Q: A phenylalanine on one of the target's helices sits among several nanobody side chains, beside a strand that pairs with the nanobody's backbone. The target is a RelE/ParE family toxin from a type II toxin-antitoxin system.

Target sequence: MFNLELSPDAFKFLKKSTKEVVSRVMNKIDKLREEPFPSDVKRIVNRKEKIFRVRVGDYRIQYIVDQTKNTIIISQIAKRARAY

Starting nanobody: QLQLVESGGGLVQAGGSLRLSCTASGFLYSMGWFRQGPGKEREFVASIIVLTGKTYYADSVKGRFTISRDNAKNTLYLQMNSLKSEDTAVYYCAAGWSVSSGGYLEESRVLYWGKGTRVTVSS

How should I read the comparisons?

A: The structures are modeled, and every verdict on binding is a prediction drawn from them, not a measurement. Each mutant is compared with the template, the best design so far. Swaps are always in the binder, and numbering runs sequentially along each chain, without an antibody scheme.

Q: What does Y29→F do in the first binding loop, CDR1?

A: It is predicted to be advantageous and becomes the template. Tyrosine rests against the target's L4, L6, F11 and M26; phenylalanine keeps all but F11 in this model. Such a nonpolar patch probably suits a ring with no hydroxyl to bury.

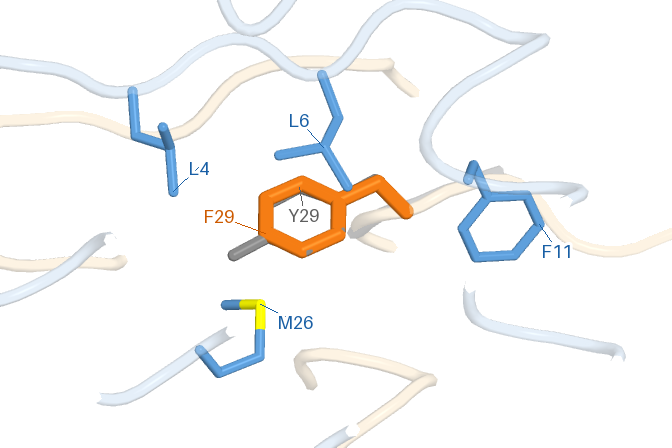
Y29→F, with the old side chain gray, the new one orange, and target residues L4, L6, F11 and M26 blue. Dashes in these pictures mark polar contacts in a single prediction; the text follows the consensus of the predictions, so the two can differ.

Q: And L28→W, next door?

A: That mutant scores far below the template. Leucine only grazes the target's F11, and tryptophan cannot be placed reliably. It may be too bulky, but there are no dependable contacts to explain the result.

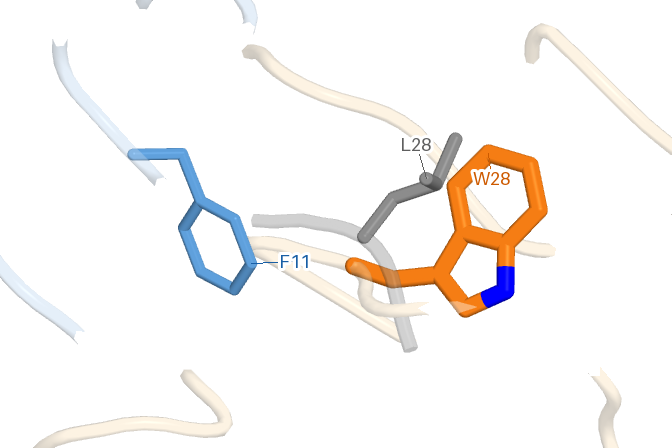
L28→W beside target F11.

Q: How does S100→Y fare in CDR3?

A: It is predicted to be damaging. Tyrosine keeps the backbone hydrogen bond to target R33 and adds contact with target N3, but binder S101 loses its bond to R33. Binder R109 also leaves N3, forming a salt bridge with target E5 while nearing the like charge of target K69. The rearrangement may cost more than it gains.

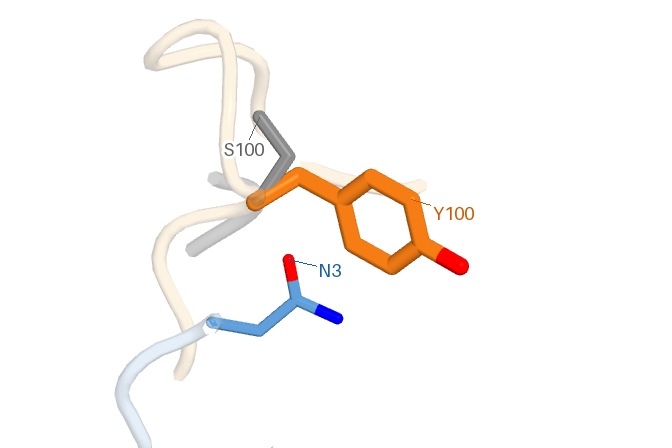
S100→Y beside target N3.

Q: What about S101→P?

A: Proline is predicted to be tolerated, scoring about level, so the template keeps serine. Backbone hydrogen bonds to the target's N3 and R33 give way to packing against its M1 and N3, apparently an even trade.

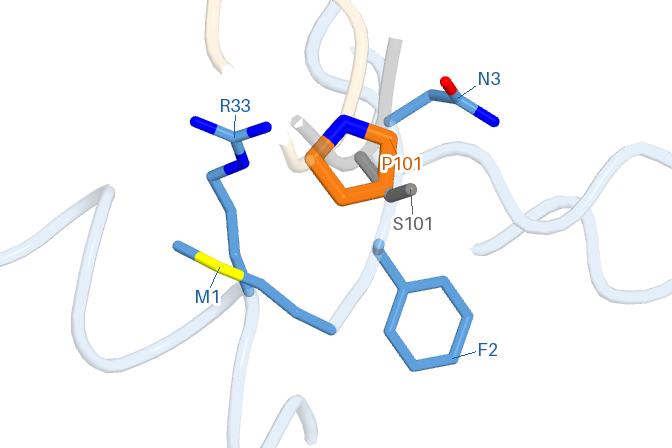
S101→P with target M1, F2, N3 and R33.

Q: And S101→Y at the same position?

A: This one scores far below the template. Tyrosine touches target M1 and keeps the bond to N3 but not to R33, while binder R109 gains a hydrogen bond to target T71. Proline also gives up the R33 bond, so the aromatic ring's bulk is a likelier cause.

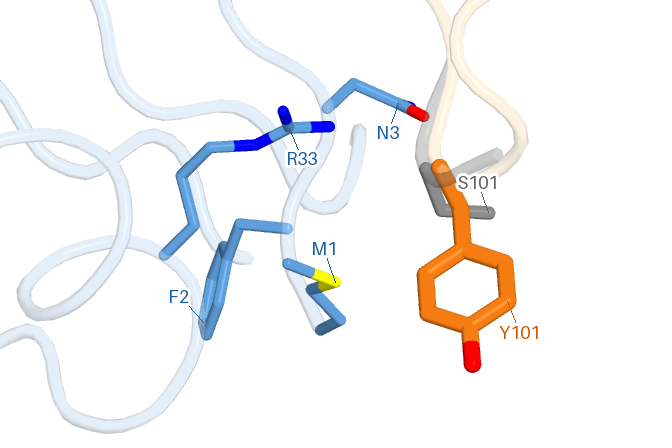
S101→Y with target M1, F2, N3 and R33.

Q: What happens with L51→M in CDR2?

A: The swap is predicted to be severely damaging. Both side chains lie against F11, L14 and K15 on the target's helix, so the contacts don't explain it. Branched leucine may fit more snugly than flexible methionine.

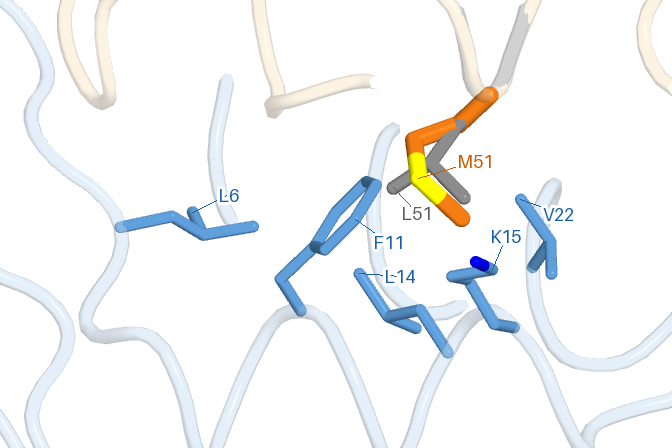
L51→M among target L6, F11, L14, K15 and V22.

Q: How about V99→I in CDR3?

A: It scores above the template and is carried forward, giving Y29→F + V99→I. The backbone still hydrogen-bonds to that of target L4, and the longer side chain now touches L4 as well. An extra methyl group seems to add nonpolar contact while preserving the branched shape that suits strand pairing.

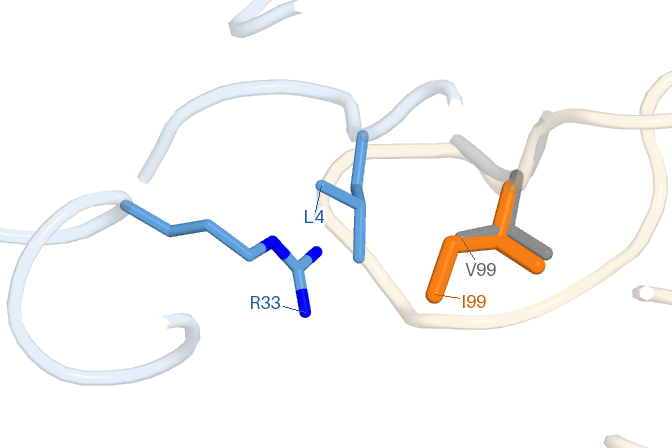
V99→I near target L4 and R33.

Q: What does W97→V do in that loop?

A: It falls far below the new template. The backbone bond to target L6 survives, but valine lacks tryptophan's contacts with target P8 and F11. Covering that end of the helix appears to matter greatly.

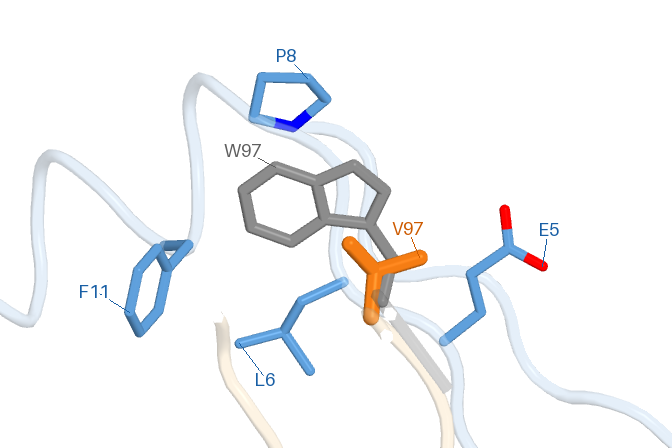
W97→V with target E5, L6, P8 and F11.

Q: And S100→F?

A: Phenylalanine is predicted to be strongly damaging. Like tyrosine, it meets target N3 and retains the backbone bond to target R33, while binder S101 loses its own bond to R33. Both results suggest that a large ring here disturbs the neighboring loop.

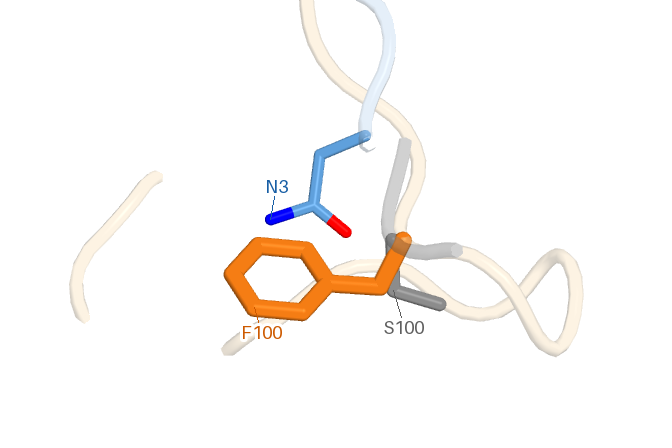
S100→F beside target N3.

Q: How does L51→M fare with I99 in place?

A: Again it scores far below the template. Methionine stays against the target's F11 and L14 but exchanges K15 for V22. The earlier mutant keeps K15 and also drops sharply, so side-chain shape is a more consistent explanation than that exchange.

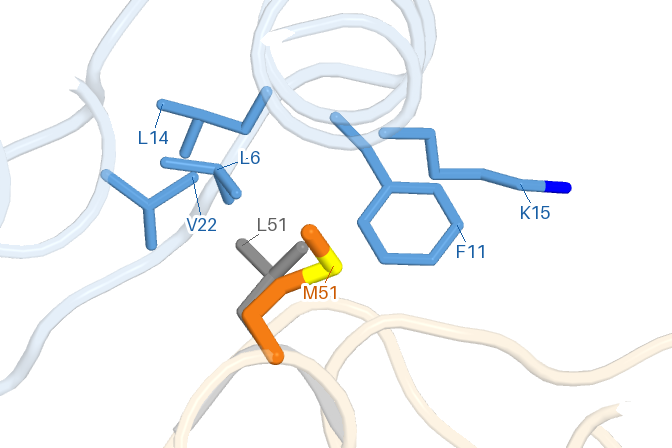
L51→M among target L6, F11, L14, K15 and V22.

Q: What about F29→W?

A: The prediction is that it is very damaging. In this template, phenylalanine touches the target's L4, L6, F11 and M26; tryptophan loses M26. The larger ring probably cannot settle into the patch in the same way.

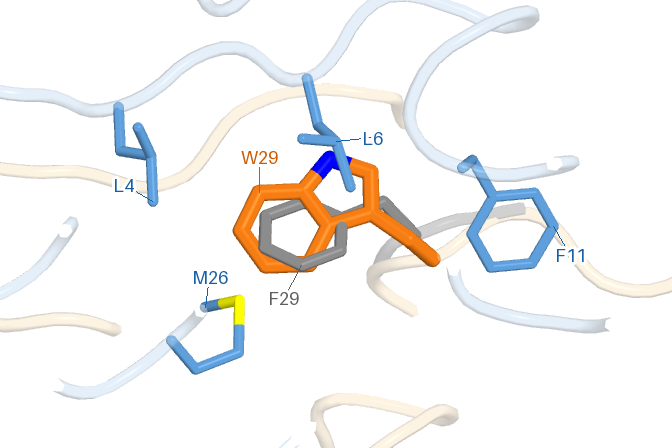
F29→W with target L4, L6, F11 and M26.

Q: And F27→Y, also in CDR1?

A: That scores far below the template. Phenylalanine only brushes target F11, whereas tyrosine leans on both F11 and K15. Meanwhile binder F29 loses F11, so the added contact may come at the expense of a better-seated ring.

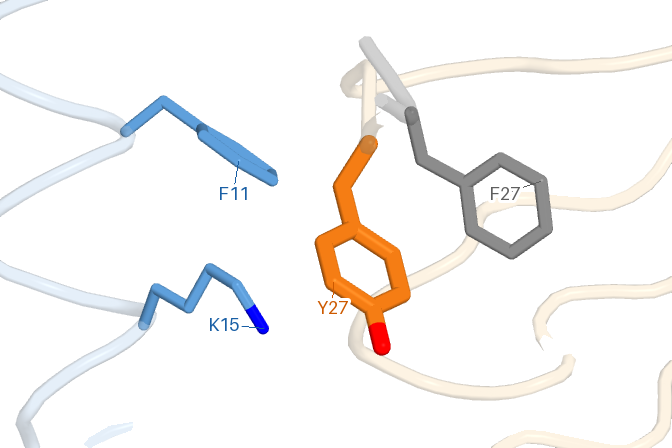
F27→Y near target F11 and K15.

Q: What comes of F29→H?

A: Histidine is predicted to be highly damaging. It keeps the target's L4, L6 and F11 but loses M26, as tryptophan does. Binder S98 gains a hydrogen bond to target E5, and binder I99 reaches target R33, without making up the difference. A polar ring likely suits this greasy patch poorly.

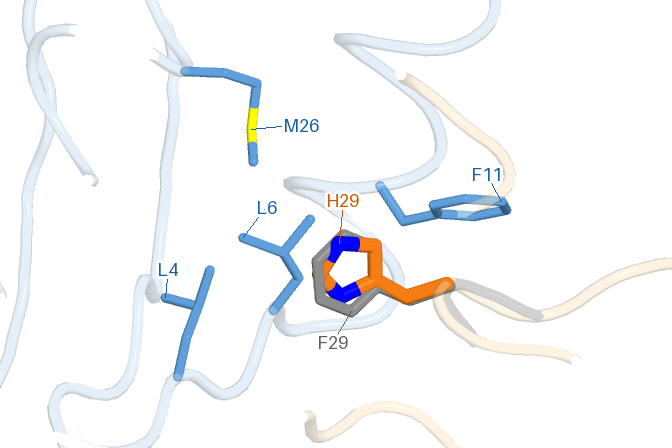
F29→H with target L4, L6, F11 and M26.

Q: How does G103→W do in CDR3?

A: It lands far below the template. Glycine hardly meets target R33, while tryptophan spreads across the target's M1, D30 and R33. However, binder F29 loses target F11, and binder S101 loses its bond to R33. Making room for the ring may shift the rest of the interface.

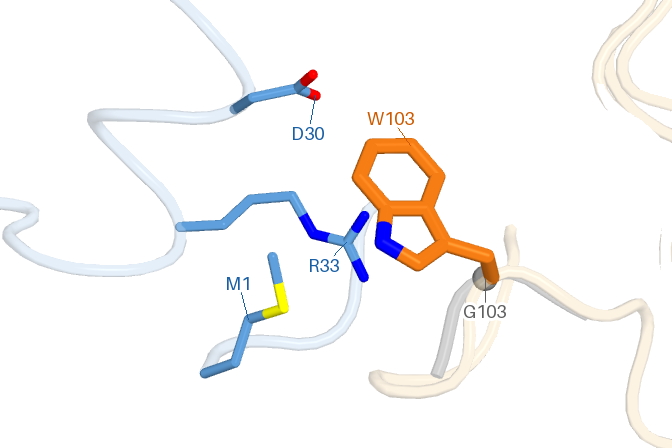
G103→W near target M1, D30 and R33.

Q: And R109→F, further along that loop?

A: This swap is predicted to be advantageous and joins the template. Arginine's hydrogen bond to target T71 is replaced by a ring lying against N3 on the target's strand. A neutral side chain may pack more easily there, and it avoids possible repulsion from target K69.

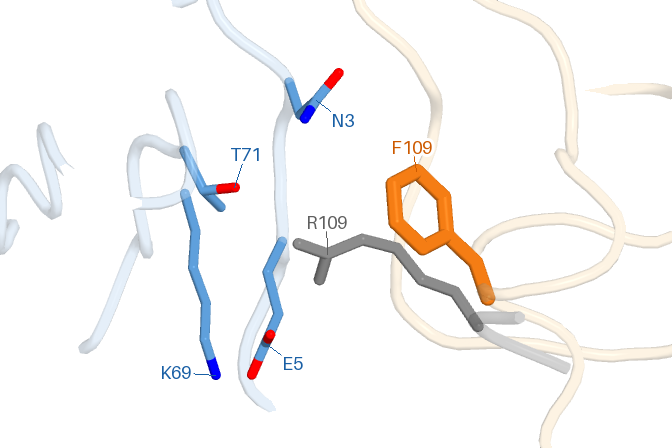
R109→F with target N3, E5, K69 and T71.

Q: What does W97→R do?

A: It scores far below the template. Arginine keeps the backbone bond to target L6 and the contact with P8, but loses F11. Binder F27 picks up target P8 and F11 without rescuing the mutant. As with valine, the likely problem is losing the broad ring against F11.

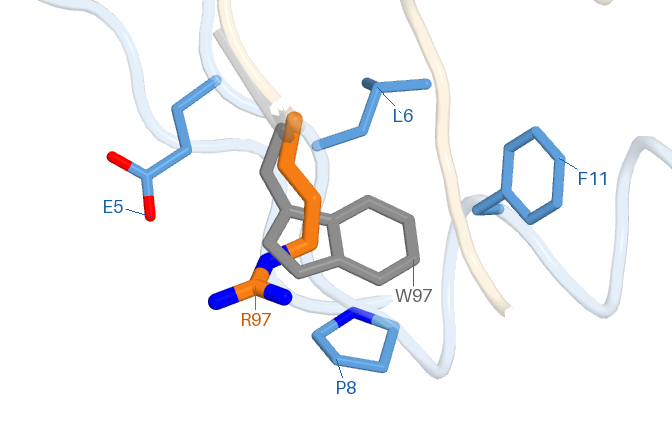
W97→R with target E5, L6, P8 and F11.

Q: And F109→M?

A: Methionine is predicted to be tolerated, with essentially no change, and F109 stays. Both side chains rest against target N3, which suggests that this contact does not require an aromatic ring.

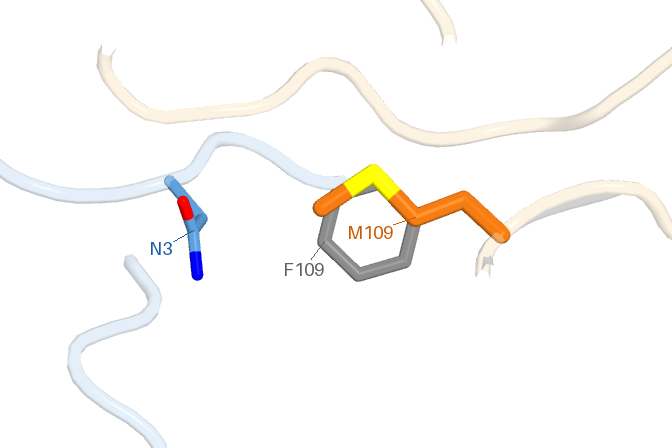
F109→M beside target N3.

Q: Which design ranks highest overall?

A: Y29→F + V99→I + R109→F, which scores far above the start and has a confidently predicted interface.

Its sequence: QLQLVESGGGLVQAGGSLRLSCTASGFLFSMGWFRQGPGKEREFVASIIVLTGKTYYADSVKGRFTISRDNAKNTLYLQMNSLKSEDTAVYYCAAGWSISSGGYLEESFVLYWGKGTRVTVSS

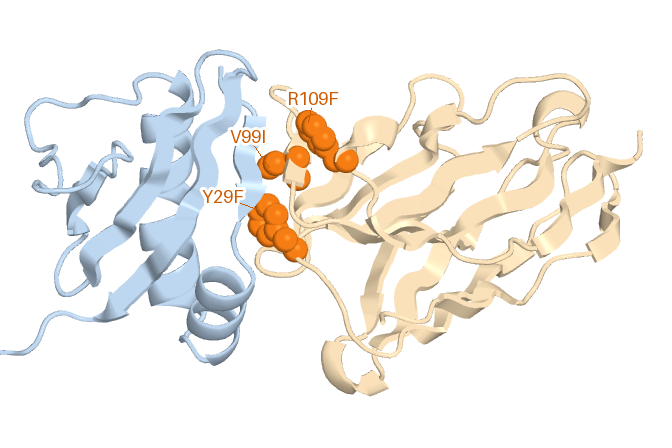
The whole final complex, with the target pale blue, the binder pale orange, and binder F29, I99 and F109 as orange spheres.

Q: What does this target want from a binder?

A: The predictions favor closely fitted nonpolar side chains around the target's F11. Binder F29 covers it together with L4, L6 and M26, binder L51 with L14 and K15, and binder W97 with P8. Along the target's strand, they favor backbone pairing from binder 97 and 99 to L6 and L4, with isoleucine at 99 adding side-chain contact.

Near the target's N3 and R33, the models prefer serine at binder 100, serine or proline at 101, and phenylalanine or methionine at 109. They argue against aromatic rings at binder 100, 101 and 103, tryptophan at 28 or 29, more polar rings at 27 or 29, methionine at 51, and valine or arginine at 97. New contacts tend to score poorly when they displace existing ones elsewhere.